A two-helix minibinder against signal peptidase complex subunit 2

The target is subunit 2 of the signal peptidase complex from the yeast Cyberlindnera jadinii, or possibly one domain of it. Its site is mostly helical, a stretch of aliphatic and aromatic side chains with charged residues toward the ends.

Target sequence: MNFKTANIHSTQDMRNAVDERLPLVLSTLGYQESFILVDTKLALGYLSVLAAGGAFLLEKKLKFEEGLPYLKLLLLAYFILTSLSWLYQKFVIKNTIYTGKKGKNVVTIGGEVDKYTPEYKLTITVKSEGRDAGSTQEVVLPFTSVFDKYGNLHEGELAAWIKDQLELNEKNK

Starting binder: GILEILEKLQKIGEIISFILTFLAFIFLEKHKPSKAKKVLGLLFITAILEVIYEELYEYPKKKRSQQ

Folding the sequences together gives this model.
Amino acid sequence: MNFKTANIHSTQDMRNAVDERLPLVLSTLGYQESFILVDTKLALGYLSVLAAGGAFLLEKKLKFEEGLPYLKLLLLAYFILTSLSWLYQKFVIKNTIYTGKKGKNVVTIGGEVDKYTPEYKLTITVKSEGRDAGSTQEVVLPFTSVFDKYGNLHEGELAAWIKDQLELNEKNK
Amino acid sequence: GILEILEKLQKIGEIISFILTFLAFIFLEKHKPSKAKKVLGLLFITAILEVIYEELYEYPKKKRSQQ
């Protein structure tokens, strides 16, 4: 077991350390990481490449007048795909650092750091299969609770803290 | 560091992609196939680079390999 070490005078370094170990900690709690958000963004990117490539090849192969309406459609498709990818990043992915599943529950965790306090503000969303809009909670992880004075990240403390936050969410069942 | 610079380059690439798309529409409407061909080629290259960036730097799998 290797400690992840961070500079305790840098909130960004401590955030990066927590972000790196969070999937491991959640896997010890029984969560299986999901890459659906990244895979969806990547799929939009591949479709965009196909549209741009199709437009390039079509302009090269067909006479200009024959191909003009198809080129416009492919460019419109590229514009729509690129716009959807940008909107997906801005409004769906945002600051998400982890998406995972345990049984019927899907957990999405996003994070922000406050520049002037040693706190990691986490937004934890749990959505049950086929039902509700999900339960969102905003919790604060003090970096002092999981990092020692030497900058070692204590993964057991992080696991206990995360488990407690997830169990509070379960209380409403 | 380097990851912050790459994130800025990705945002610049998105802006370039939209500019090239609008330029392509303009040259197609003005019936200038030579200029349209150049812009579509640049657009294709830009789209490929954006996907390569997404595969190599945004995918969470790379972050975990450093455990």

All structures and outcomes here are a structural model's predictions, plausible but untested by experiment. Each step makes one or more swaps in the parent, the best binder so far, and is compared with it.

The first step, p.Lys37Gly, leaves the calculation indifferent, and the parent stays. The lysine in the binder's second helix rests against target Glu59, whereas glycine only grazes Glu59 and Phe56. That lysine contact seems to contribute little.

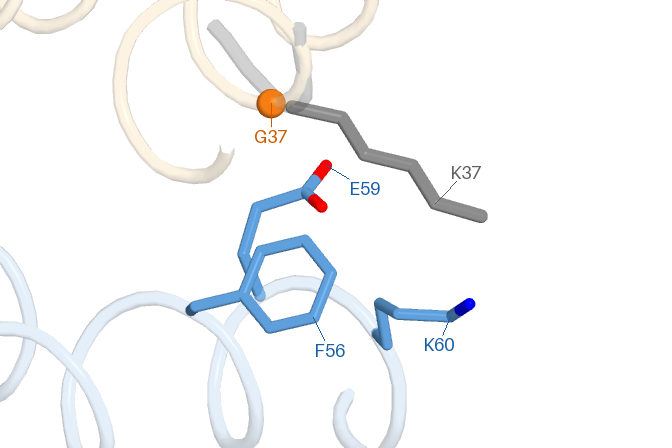
The p.Lys37Gly swap, old side chain in gray and new in orange, with target Phe56, Glu59 and Lys60 in blue. The close-ups each come from a single predicted structure, whose polar contacts are dashed; the text goes by what most predictions agree on, which may be fewer bonds.

Together, p.Ala36Leu and p.Glu58Lys are favored by the calculation and give a new parent. In the second helix, alanine has no steady partner, but the longer leucine reaches target Phe64. Position 58 trades a faint touch on target Val38 for one on Gln89. Added hydrophobic packing is a plausible cause, though neither swap is tested alone.

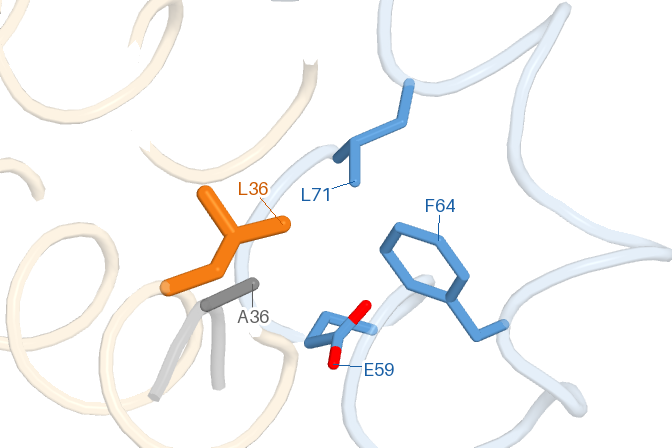
The p.Ala36Leu swap with target Glu59, Phe64 and Leu71.

The calculation disfavors the combination of p.Pro33Ala, p.Leu40Met and p.Leu43Ala, which is dropped. The two alanines keep their predecessors' contacts with target Phe64 and Tyr78, respectively. Methionine, however, leaves target Ala55, Phe56 and Glu59 for Leu75. Binder Ser17 also loses its hydrogen bond to target Tyr78, and binder Leu36 its contact with Phe64. Any of these losses could contribute.

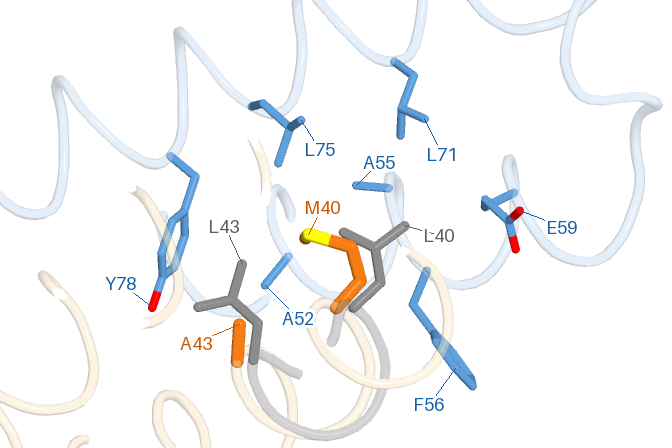
The p.Leu40Met and p.Leu43Ala swaps with target Ala55, Phe56, Glu59, Leu75 and Tyr78.

A step joining p.Lys37Asn, p.Leu40Tyr and p.Val51Arg is strongly disfavored and discarded. Asparagine still meets target Glu59, and tyrosine keeps the leucine's contacts while adding target Leu71. Arginine occupies the valine's place on target Gly45, Tyr46 and Val49, and forms hydrogen bonds to Ser48 and the Gly45 backbone. It also brings positive charge into a nonpolar patch near target Lys41, so repulsion and the cost of shedding water may outweigh those bonds.

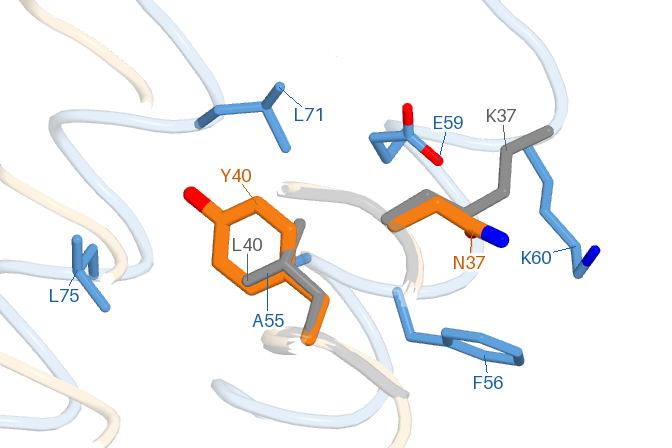
The p.Leu40Tyr and p.Lys37Asn swaps with target Phe56, Glu59 and Leu71.

With p.Pro33Asn and p.Ile48Met, the calculation shows no preference, so the parent stands. Asparagine lies against target Phe64 as proline does, and methionine firms up the isoleucine's light touch on target Val49. Binder Phe44 meanwhile loses target Phe56, perhaps offsetting that gain.

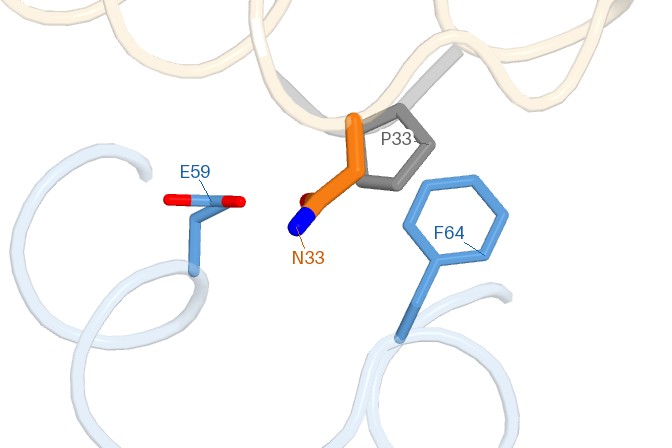
The p.Pro33Asn swap with target Glu59 and Phe64.

Pairing p.Pro33Arg with p.Phe44Val is neither favored nor disfavored, and is not kept. Arginine retains target Phe64 and adds a salt bridge to Glu59 and hydrogen bonds to the backbone of Glu59 and Leu62. The smaller valine holds target Ala52 and Phe56 but gives up Gly53, and binder Leu36 slips off Phe64. Gains and losses may cancel.

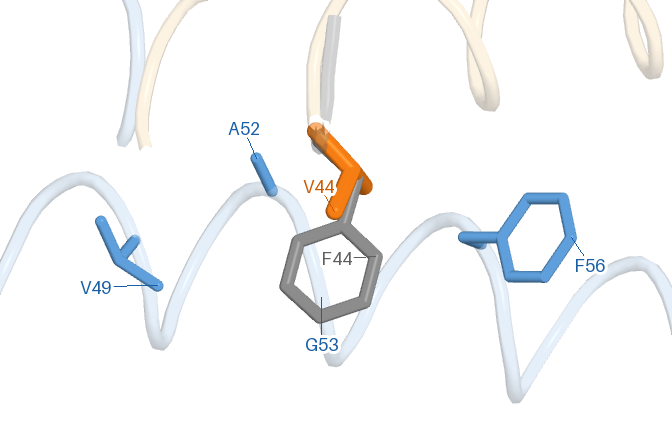
The p.Phe44Val swap with target Ala52, Gly53 and Phe56.

The swaps p.Thr21Met, p.Phe25Leu and p.Val51Tyr come out level with the parent, which remains. In the first helix, methionine adds target Tyr78 to the threonine's Phe79 contact, while leucine keeps target Leu75 but loses Leu76. Tyrosine covers the valine's patch plus target Leu42. Position 51 evidently has room for bulk, which suggests that size alone does not explain the arginine result.

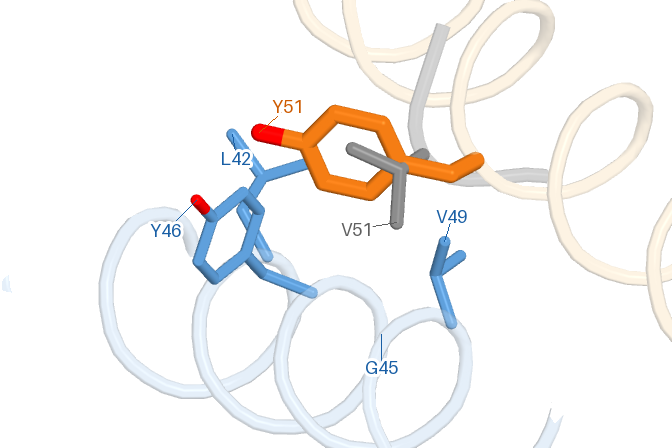
The p.Val51Tyr swap with target Leu42, Gly45, Tyr46 and Val49.

Two charge reversals, p.Lys11Glu and p.Lys30Glu, make no appreciable difference to the calculation and are left behind. Neither first-helix position has a steady target partner before or after, which probably explains the indifference.

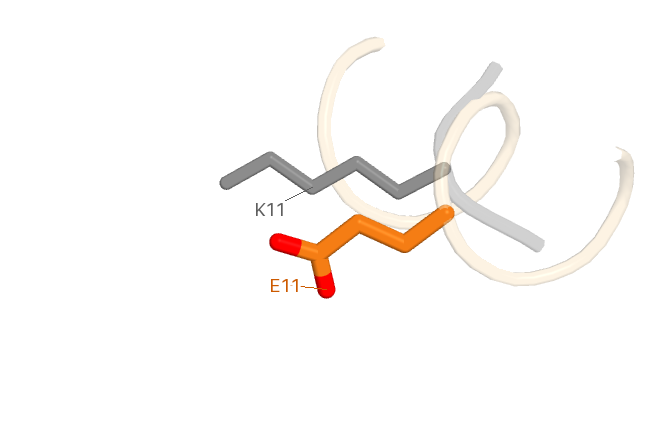
The p.Lys11Glu swap, with no target residue near enough to draw.

On its own, p.Glu54Leu is favored, and the result becomes the parent. The second-helix glutamate forms a salt bridge with target Lys41, whereas leucine packs against both Lys41 and Leu42. A lysine's long hydrocarbon stem can serve as a nonpolar surface. Binder Glu14 now supplies the salt bridge, so the design appears to gain packing while keeping the charge paired.

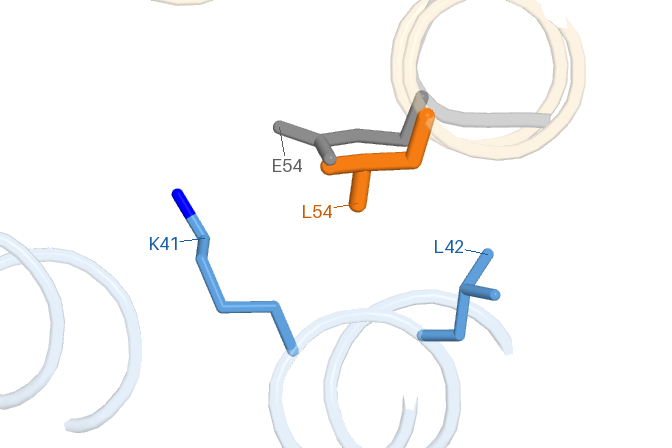
The p.Glu54Leu swap with target Lys41 and Leu42.

Next comes p.Ala47Val, which the calculation disfavors, leaving the parent in place. Alanine touches target Val49, and valine adds Ser48 and Tyr78. Binder Ser17, however, stops packing against Tyr78. The branched side chain may crowd a close approach between helices, and valine is also a poorer helix former than alanine.

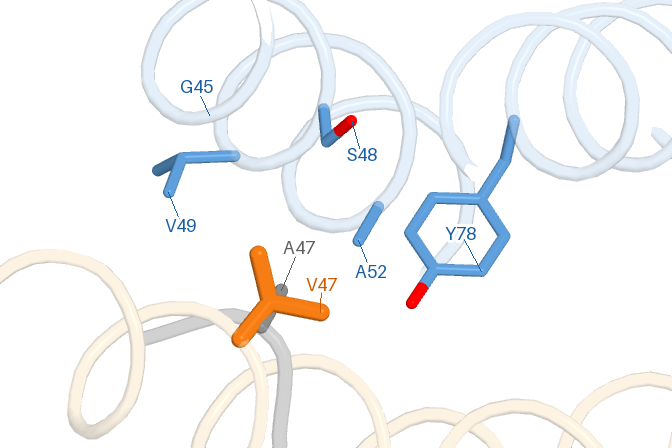
The p.Ala47Val swap with target Ser48, Val49 and Tyr78.

For p.Thr21Phe the outcome is essentially unchanged, as is the parent. The ring extends the threonine's contact with target Phe79 to Leu75 and Tyr78, but binder Phe22 loses Phe79 and binder Phe25 loses Leu75. It seems to take over surface its neighbors already cover.

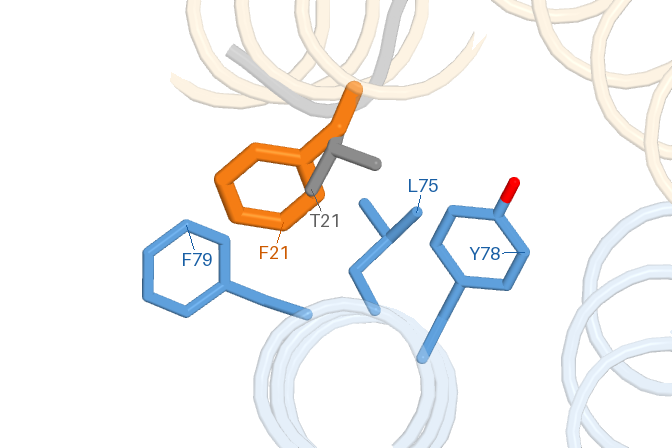
The p.Thr21Phe swap with target Leu75, Tyr78 and Phe79.

The calculation is unmoved by p.Glu4Lys, which is not adopted. Near the binder's N terminus, glutamate forms a hydrogen bond with target Asn16, and lysine finds no steady partner. This peripheral bond appears dispensable.

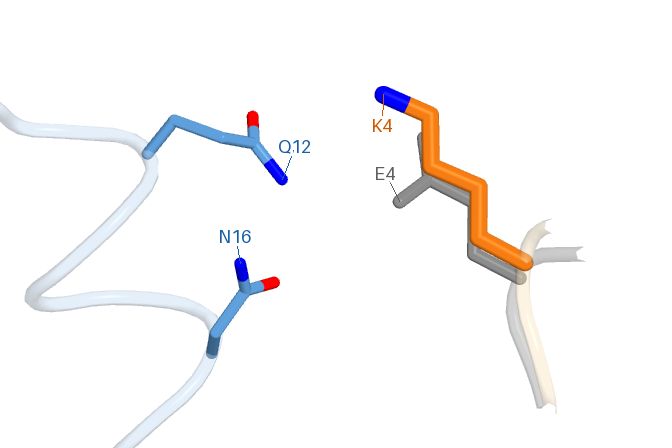
The p.Glu4Lys swap with target Gln12 and Asn16.

Combining p.Glu14Ile, p.Phe25Tyr and p.Leu40Tyr yields a tie, and the parent continues. Isoleucine exchanges the salt bridge to target Lys41 for packing on Trp86, and Tyr25 only brushes target Leu75, which phenylalanine packs against. Tyr40 keeps the leucine's partners and adds a hydrogen bond to the target's Leu71 backbone. Its acceptance here points further toward Arg51 as the earlier liability, without proving it.

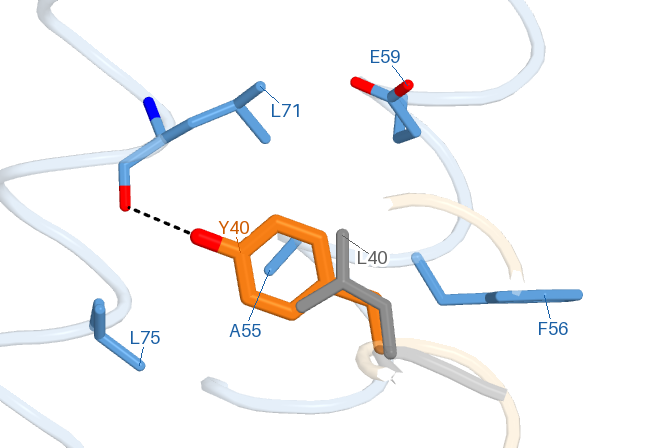
The p.Leu40Tyr swap with target Ala55, Phe56, Glu59 and Leu71.

The set p.Lys37Arg, p.Gly41Lys and p.Arg64Gln is favored by the calculation and carried forward. Arginine turns the lysine's simple contact with target Glu59 into a salt bridge and also reaches Lys60. The binder's new Lys41 lies against target Phe56, which glycine hardly meets, and may also steady the helix. Position 64 moves from target Glu20 to Leu24, and binder Lys61 gains a salt bridge to target Glu33. The credit cannot be divided among the swaps.

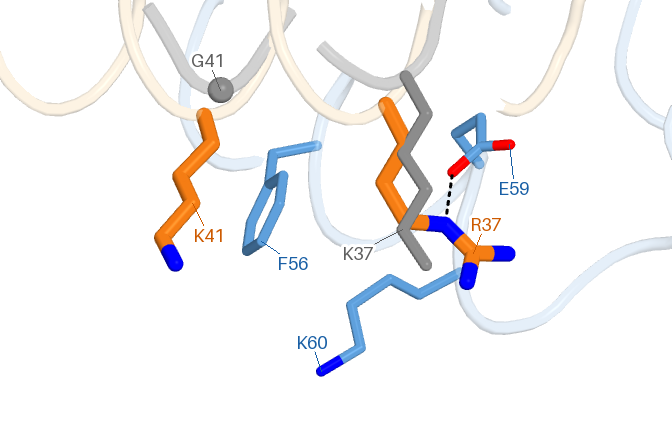
The p.Lys37Arg and p.Gly41Lys swaps with target Phe56, Glu59 and Lys60.

The single swap p.Ser17Val is strongly disfavored and set aside. Serine, in the first helix, both packs against target Tyr78 and forms a hydrogen bond with it, but valine can only pack. The salt bridge from binder Glu14 to target Lys41 also disappears, along with more distant contacts. The hydroxyl may help set the binder's position.

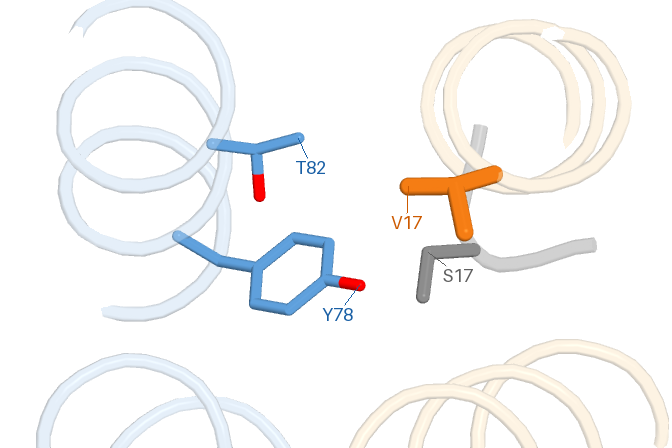
The p.Ser17Val swap with target Tyr78 and Thr82.

When p.Ser17Ala accompanies p.Leu43Met, the calculation disfavors the pair, and the parent holds. Alanine loses the hydrogen bond and only skims target Tyr78 and Thr82, while methionine adds target Leu75 to the leucine's Tyr78 contact. Both smaller and larger replacements for serine thus appear in disfavored designs, consistent with a role for its hydroxyl, although the methionine may share responsibility.

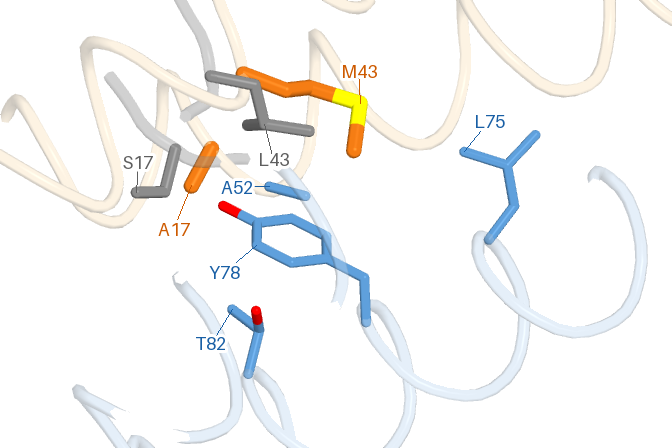
The p.Leu43Met and p.Ser17Ala swaps with target Leu75, Tyr78 and Thr82.

The best design carries p.Ala36Leu, p.Lys37Arg, p.Gly41Lys, p.Glu54Leu, p.Glu58Lys and p.Arg64Gln. The calculation strongly favors it over the start and is confident of its interface, in which binder Lys58 now pairs with target Asp39.

Final binder: GILEILEKLQKIGEIISFILTFLAFIFLEKHKPSKLRKVLKLLFITAILEVIYLELYKYPKKKQSQQ

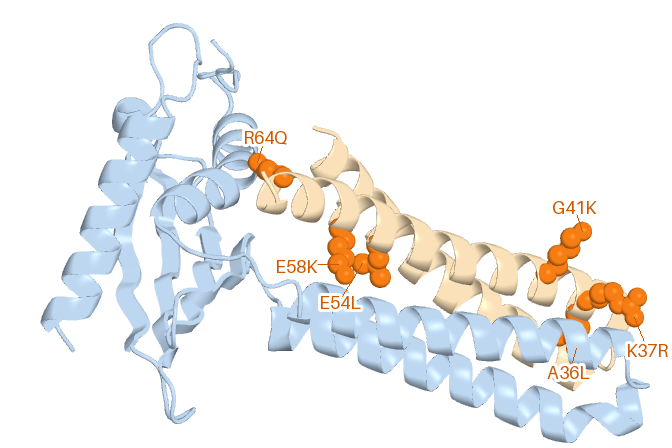
The final complex, target in pale blue and binder in pale orange, with side chains that differ from the start as orange spheres.

For this target, the predictions favor a broad nonpolar face. Binder Phe18, Thr21, Phe25 and Leu28 follow the target helix from Ser83 to Leu68. Binder Leu36 meets target Phe64, while Leu40, Phe44 and Val51 cover the stretch from Glu59 to Gly45. The clearest preferences, each from a lone swap, are for serine at 17 to bond with target Tyr78, small alanine at 47, and leucine at 54 against target Lys41 and Leu42. Less certainly, basic side chains suit positions 37, 58 and 61, opposite target Glu59, Asp39 and Glu33.

The predictions argue against removing the hydroxyl at 17, putting valine at 47 and, more tentatively, placing positive charge at 51 or replacing Leu43. Extra bulk at 21 and charge reversals at 4, 11 and 30 bring no computed benefit.